The surface we are looking at is almost entirely helical. It belongs to a DUF721 domain-containing protein from Cytophaga, and it offers a patch of hydrophobic side chains mixed with lysines and glutamates. Our binder, a nanobody, covers it mostly with its CDR3 loop. Every structure and outcome here reflects how a predictive model sees the interface, and none comes from the bench.

The target sequence is: MYNKPERDFKRKKDSLSIGDAIENWMDQLRVRGKYKETYIIQNWEKIMGTPIAKRTTNLYIRNKKLYIHLSSAPLKHELNQSKHKVVELLNKASGDKVLEDVIFL

The starting nanobody is: QVQLVESGGGLVQAGGSLRLSCAASGRTSSTEAMGWFRQAPGKEREIVGAIRRDDSPPYYADSVRGRVTISRDYAQNTVYLQMNSLKPEDTAVYYCAASIFSGGFAILNPSMYDYWGQGTQVTVSS

Modelled complex:
């Protein structure tokens, strides 16, 4: 985040609405969410470990669900049995509740 | 399912040594990490050390660093905890555990381990 320019403190400041402040806050929350999603994808191997990462062929997030394509059917089966732990691990690693679910393909 | 059985616990005098064993059976091919944990009466379970299936160095907790060594016998599906220079504060029930996760955040966290042994008592007398 770069330095914000100093705002006009006089009469113009008094005209700022609560609605403007809420929209700015909502924009900041939206940007933070996208950053945390990117962190999960960029740090996949660090979070999940090399064996899982080497067997991951595709990885993307849609509607707060992480879609994980795996090249190993036994691994897919094992991870499906631990879906809740995977969601917990990923959200803890990102520092936010970014994901609602994981889908293994 | 993975089944884990610890053995080798017992009574030992301070300064002594013990070697704990953790025999794994069942579908062990999916387990990527094995951890040793201990729990003293009235305390929470704490990590002692962990080893990954790959060649990465084992992790050791600061409280035991330099006094323990974790090794593996792949033919027997067994992981060992060699403990030397034992102190009374090492008295605890020792558990082995296995996880499908080998990432750095996961191996230190007991909640990421799916399979646990029943534990073996280690008592160190002064």
């Amino acid at each position: 985040m770069y330095n914000k320019p100093e705002r006009d403190f006089k009469r113009k400041k008094d005209s700022l609405s609560i609605g403007d402040a809420i929209e700015n806050w909502m924009d900041q929350l939206r940007v933070r969410g996208k950053y945390k999603e990117t962190y999960i994808i960029q740090n996949w191997e660090k979070i999940m470990g090399t064996p899982i990462a080497k067997r991951t062929t595709n990885l993307y997030i849609r509607n707060k669900k992480l879609y994980i394509h795996l090249s190993s059917a036994p691994l897919k089966h094992e991870l499906n049995q631990s879906k809740h732990k995977v969601v917990e691990l990923l959200n803890k690693a990102s520092g936010d509740k970014v994901l609602e679910d994981v889908i293994f393909l | 399912q993975v089944q884990l059985v610890e053995s080798g616990g017992g009574l030992v005098q301070a300064g002594g040594s013990l070697r704990l064993s953790c025999a794994a059976s069942g579908r062990t091919s999916s387990t990527e990490a094995m951890g040793w944990f201990r729990q003293a009466p009235g305390k929470e379970r704490e990590i002692v050390g962990a080893i990954r299936r790959d060649d990465s160095p084992p992790y050791y907790a600061d409280s035991v660093r330099g006094r323990v060594t974790i090794s593996r016998d792949y033919a027997q599906n067994t992981v060992y905890l060699q403990m030397n220079s034992l102190k009374p504060e090492d008295t605890a029930v020792y558990y082995c555990a296995a996880s499908i996760f080998s990432g750095g955040f996961a191996i230190l966290n007991p909640s990421m381990y799916d399979y646990w042994g029943q534990g073996t008592q280690v008592t160190v007398s002064s």

Numbering runs sequentially along each chain, with no antibody scheme. At the outset, the binder's Phe101 nestles among the target's Met48, Ile52, Leu79, Lys85, Val86 and Leu89. Other CDR3 residues reach the target's Glu78, Glu88 and Ala93, while CDR1 meets Pro51 and Glu78. Each mutant is built on the best design so far, which we call the reference, and is compared with it.

## Positions 27 and 105

We begin with aspartate in place of Arg27, a CDR1 residue with no lasting hold on the target, and tyrosine in place of Phe105, which rests against the target's Ala93 from CDR3. The pair renders the binder less potent at binding the target, as predicted, and we keep the starting design. The mutant has no dependable placement, so we cannot tell whether the charge reversal or the added hydroxyl is responsible.

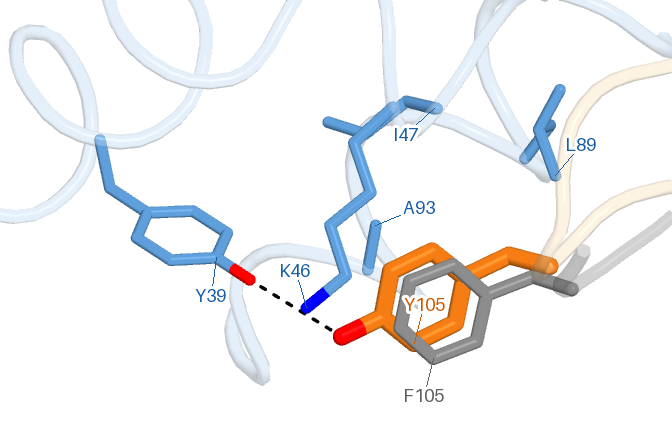
Tyrosine in place of Phe105 near the target's Lys46, Ile47 and Ala93, with the old side chain gray, the new one orange and target residues blue. Here and below, any dashes link polar atoms that lie close in one sampled model; the text counts only contacts that most of the models share.

## Positions 30 and 111

Next come aspartate in place of Ser30, which hydrogen-bonds to the target's Glu78, and glycine in place of Ser111, which grazes its Lys85 and Glu88. This mutant's affinity is estimated to be lower than that of the reference, and it is set aside. Its position on the target is uncertain. Aspartate may repel Glu78, or glycine may loosen CDR3.

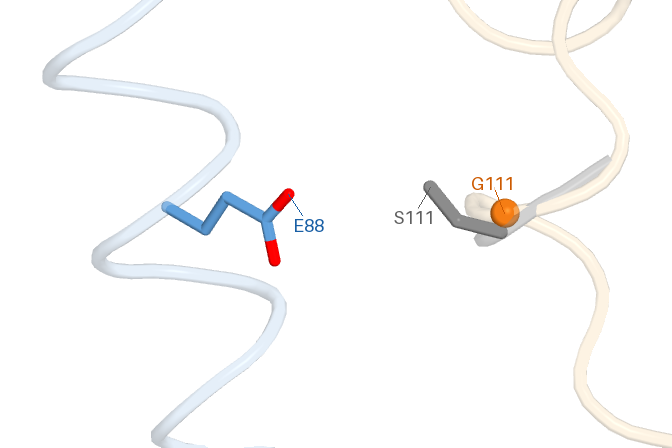
Glycine in place of Ser111 beside the target's Glu88, overlaid on the earlier pose.

## Position 106

Now we put tryptophan in place of Ala106, whose methyl group touches the target's Leu89. Predicted binding is impaired, so alanine stays. The model cannot settle on a bound arrangement, plausibly because a spot that fits a methyl group has no room for an indole.

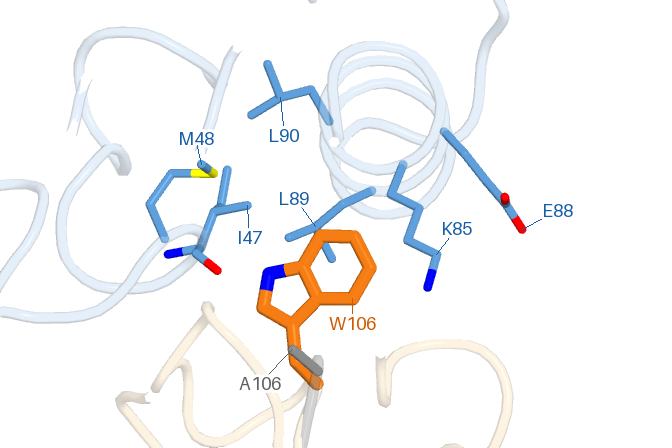
Tryptophan in place of Ala106, overlaid on the earlier pose, near the target's Ile47, Met48 and Leu89.

## Positions 100 and 112

Here we have valine in place of Ile100, which leans on the target's Glu78, and leucine in place of Met112, which lies against its Glu88 and Leu89. Together they are expected to make the binder less potent, and neither is kept. No reliable complex emerges. Both edits preserve hydrophobicity, so length or shape may matter at one site or both.

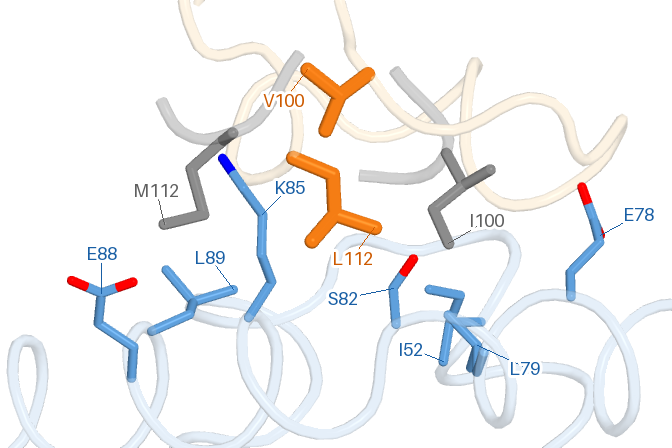
Valine in place of Ile100 and leucine in place of Met112, with the target's Glu78, Glu88 and Leu89.

## Position 114

This mutant has leucine in place of Asp114, which forms a salt bridge with the target's Lys85. Its affinity is estimated to be higher than that of the reference, and it becomes the new reference. Leucine lies against Lys85, and the binder's Tyr115 gains a hydrogen bond to the target's Glu78. An exposed salt bridge is often worth little, so covering the lysine's hydrocarbon stem may be the better bargain. Removing an acid near Glu78 could help too.

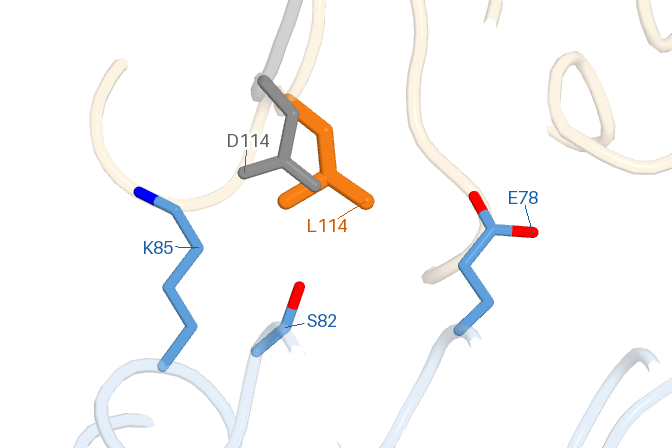
Leucine in place of Asp114, with the target's Glu78, Ser82 and Lys85.

## Positions 30 and 101

We try valine in place of Ser30, the hydrogen-bond partner of the target's Glu78, with leucine in place of Phe101, which fills the hydrophobic patch. Modelled binding is severely impaired, and both edits are dropped. The mutant cannot be placed with confidence. Leucine may underfill the patch, but valine also forfeits a hydrogen bond, and we cannot separate the two.

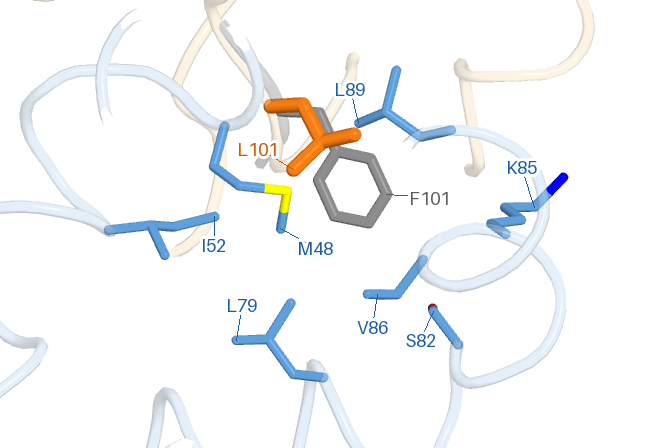
Leucine in place of Phe101, overlaid on the earlier pose, among the target's Met48, Ile52, Leu79 and Val86.

## Positions 103 and 108

Both edits are in CDR3: serine in place of Gly103, which skims the target from Lys46 to Gly49, and arginine in place of Leu108, which makes no consistent contact. They render the binder more potent in the prediction, and both go forward. Ser103 touches the target's Ile47 and hydrogen-bonds to its backbone, while the binder's Phe105 now reaches the target's Lys46. Arg108 stays unengaged. The contacts point toward serine, though neither edit is tested alone.

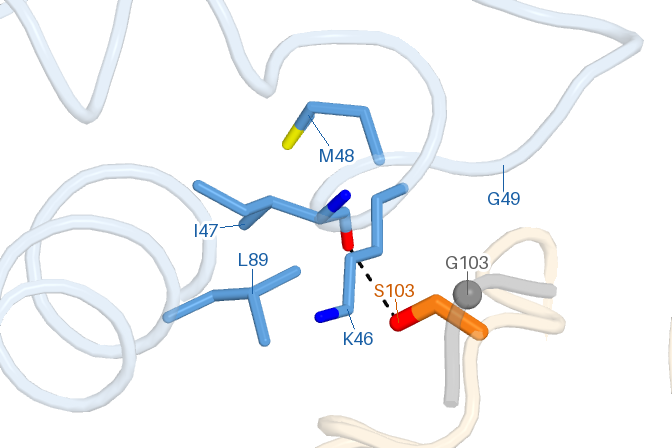
Serine in place of Gly103 beside the target's Lys46, Ile47, Met48 and Gly49.

## Position 32

In CDR1, we put leucine in place of Glu32, which rests on the target's Pro51. The estimated affinity falls far below that of the reference, so glutamate remains. No trustworthy pose is found. Leucine might seem a natural partner for proline, and that one contact does not explain the loss.

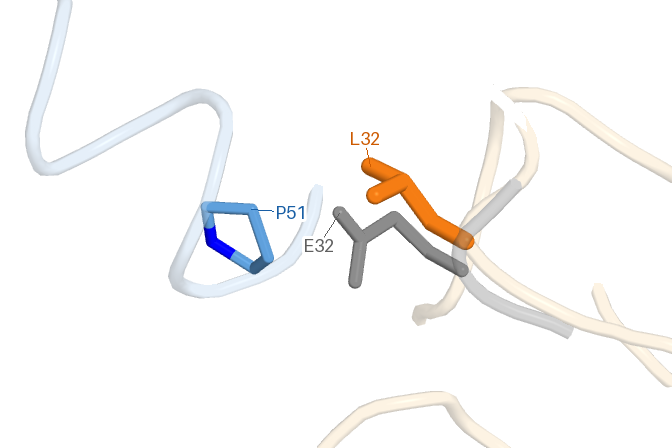
Leucine in place of Glu32 next to the target's Pro51.

## Position 114 again

Now consider tyrosine in place of Leu114, which covers the target's Lys85. Binding is predicted to be impaired, and we retain leucine. Tyrosine still lies against Lys85, so the contacts offer no explanation. Perhaps a compact aliphatic group fits here better than either a broad ring or the original acid.

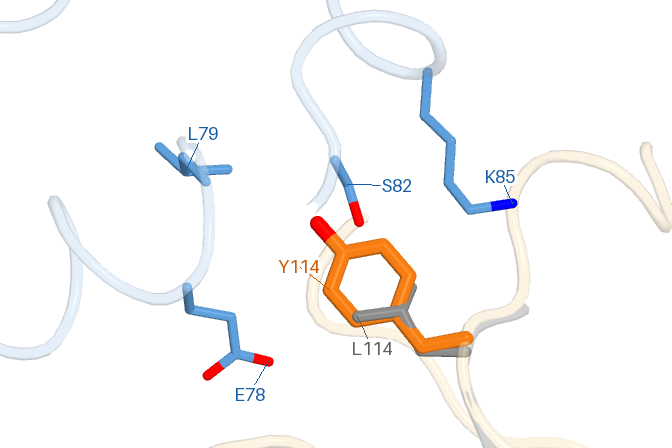
Tyrosine in place of Leu114, with the target's Glu78, Ser82 and Lys85.

## Position 111

We put tyrosine in place of Ser111, which in the current reference hydrogen-bonds to the target's Glu88 and, through its backbone, to Lys85. The edit renders the binder more potent by the model's estimate, and we adopt it. The backbone bond survives, while the bond to Glu88 gives way to close contact with both target residues. The ring probably gains by covering the nonpolar stretches of these long, charged side chains.

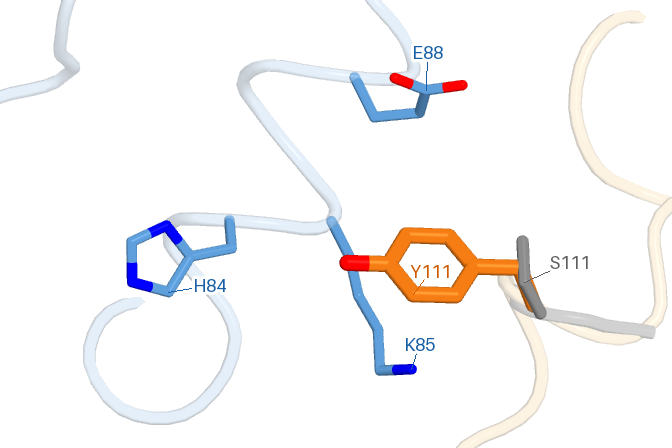
Tyrosine in place of Ser111, with the target's His84, Lys85 and Glu88.

## Position 103

Next is methionine in place of Ser103, which bonds to the backbone of the target's Ile47. This mutant's computed affinity is much lower than that of the reference, and serine stays. The binding geometry becomes uncertain. Methionine lacks the hydroxyl, but so does the original glycine, which suggests that crowding adds to the loss.

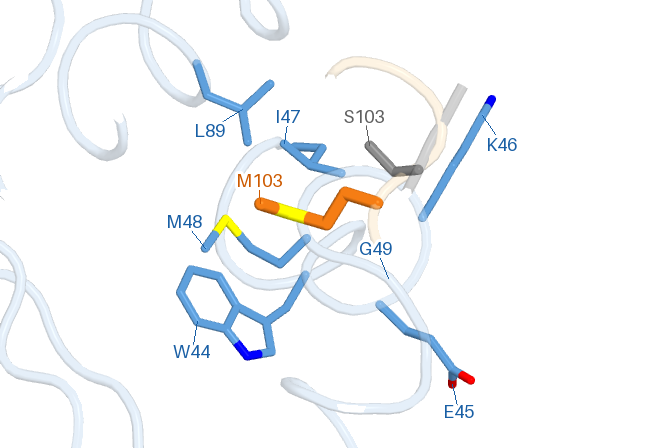
Methionine in place of Ser103, overlaid on the earlier pose, near the target's Lys46, Ile47 and Met48.

## Position 113

Here is glutamine in place of Tyr113, a CDR3 residue that only brushes the target's Lys85. Predicted binding is badly impaired, so we keep tyrosine. Gln113 makes a backbone hydrogen bond to Lys85, but the binder's Phe101 loses touch with that lysine. The tyrosine may therefore support the shape of the loop, a role its own target contacts would hardly reveal.

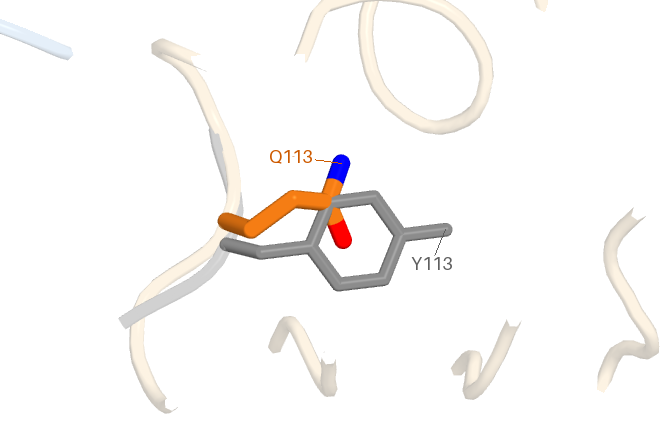
Glutamine in place of Tyr113, with no target residue near enough to draw.

## Positions 102 and 103

We combine phenylalanine in place of Ser102, which lightly touches the target's Gly49 and Pro51, with histidine in place of Ser103, the partner of its Ile47 backbone. The pair is predicted to render the binder far less potent, and is discarded. The model finds no convincing fit. Either ring could crowd a stretch where the loop runs close to the target.

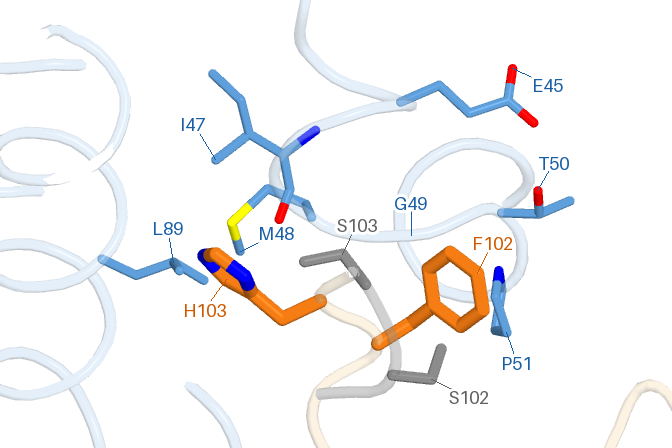
Phenylalanine in place of Ser102 and histidine in place of Ser103, overlaid on the earlier pose, near the target's Ile47, Gly49 and Pro51.

## Position 109

This mutant carries aspartate in place of Asn109, a CDR3 residue just within reach of the target's Lys92. Its affinity is estimated to be close to that of the reference, which we leave unchanged. Aspartate does form a salt bridge with Lys92. Presumably the attraction only about repays the cost of drawing both charges away from water.

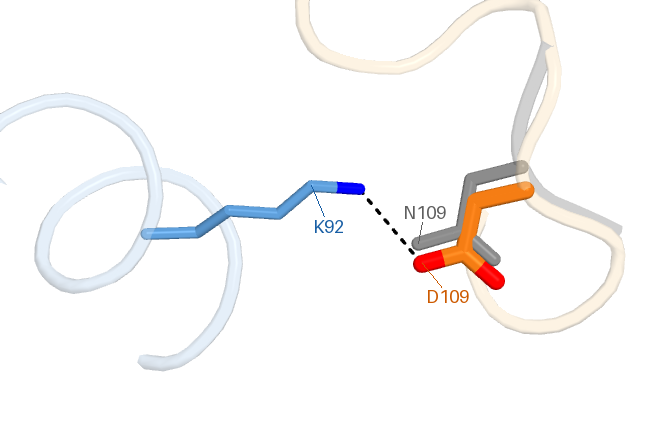
Aspartate in place of Asn109 beside the target's Lys92.

## Position 103 again

We try aspartate in place of Ser103, again at the bond to the backbone of the target's Ile47. Modelled binding is greatly impaired, and serine is retained. The complex is no longer well defined. A carboxylate cannot donate a hydrogen bond to a backbone carbonyl and is costly to bury, which fits a tight site favoring small, neutral residues.

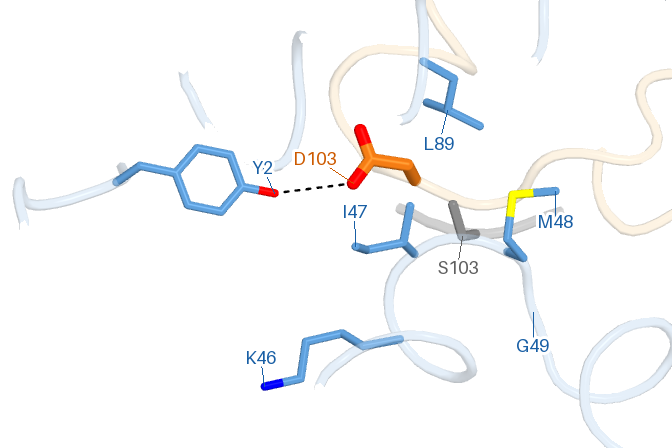
Aspartate in place of Ser103, with the target's Lys46, Ile47, Met48 and Gly49.

## Positions 29 and 110

Now we have phenylalanine in place of Ser29 in CDR1, and glutamate in place of Pro110 in CDR3. Neither original residue keeps contact with the target. The edits render the binder much less potent in the prediction, and we keep neither. With no firm pose, we can only guess: the ring may collide with the target, or CDR3 may need proline's rigidity.

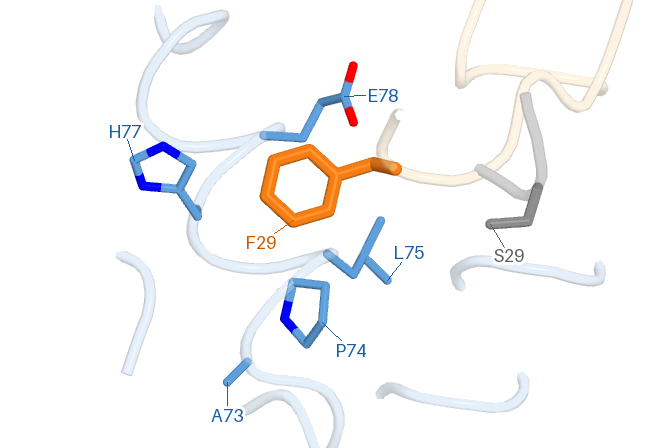
Phenylalanine in place of Ser29, overlaid on the earlier pose, near the target's Pro74, His77 and Glu78.

## Position 111 again

Take glutamate in place of Tyr111, which lies across the target's Lys85 and Glu88. The estimated affinity is far lower than that of the reference, so tyrosine stays. The backbone bond to Lys85 persists, but the new acid sits close to Glu88, and the binder's Phe101 loses contact with Lys85. Repulsion and the loss of the ring's coverage probably both contribute.

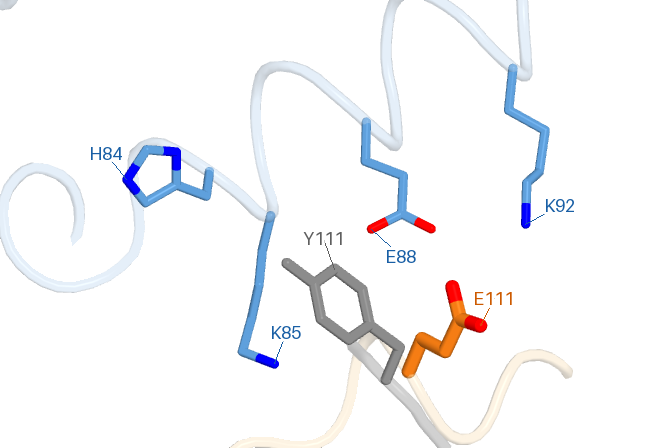
Glutamate in place of Tyr111, with the target's Lys85, Glu88 and Lys92.

## Positions 101 and 113

We put aspartate in place of Phe101, at the center of the hydrophobic patch, and aspartate in place of Tyr113, at the fringe of the target's Lys85. Binding is predicted to be heavily impaired, and the reference stands. The mutant has no credible placement. Burying a charge in the patch is likely costly, but replacing Tyr113 alone already hurts, so either edit could suffice.

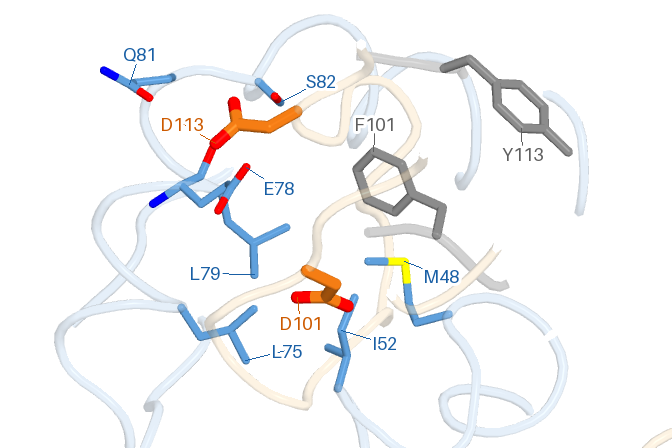
Aspartate in place of both Phe101 and Tyr113, overlaid on the earlier pose, with the target's Met48, Ile52 and Leu79.

## The design and its target

The best design overall carries Ser103, Arg108, Tyr111 and Leu114. It is predicted to bind far better than the starting nanobody, and its interface is modelled with confidence.

Its sequence is: QVQLVESGGGLVQAGGSLRLSCAASGRTSSTEAMGWFRQAPGKEREIVGAIRRDDSPPYYADSVRGRVTISRDYAQNTVYLQMNSLKPEDTAVYYCAASIFSSGFAIRNPYMYLYWGQGTQVTVSS

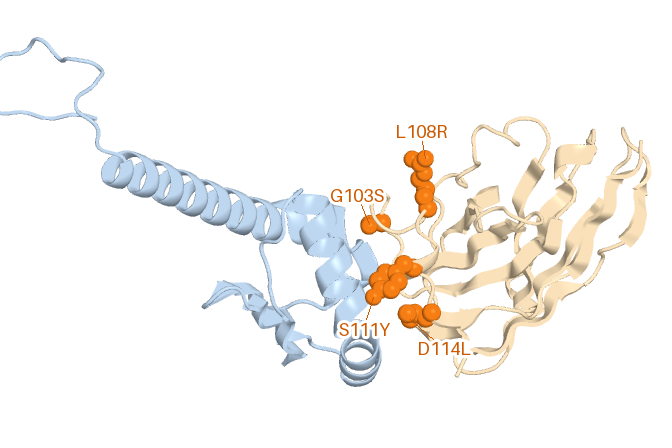
The whole final complex, with the target pale blue, the binder pale orange and the side chains that differ from the start as orange spheres.

So what does this target want? The predictions favor a large hydrophobic residue, here the binder's Phe101, in the patch formed by the target's Met48, Ile52, Leu79 and Val86. Around it sit the binder's Ile100, Phe105 and Met112, though all four are only ever edited in pairs. Small residues suit the close approaches: alanine at binder position 106 against the target's Leu89, and serine at 103, bonding to the backbone of its Ile47.

Over the target's Lys85 and Glu88, the predictions favor covering the side chains more than pairing with their charges, with tyrosine at binder position 111 and leucine at 114. The binder's Tyr115 supplies a hydrogen bond to the target's Glu78, while a salt bridge to Lys92 brings no clear gain.

They disfavor bulk at binder positions 103 and 106, acids at 103 and 111, and tyrosine at 114. They also argue for keeping the binder's Glu32 and Tyr113, whose modest contacts understate how much the modelled binding depends on them.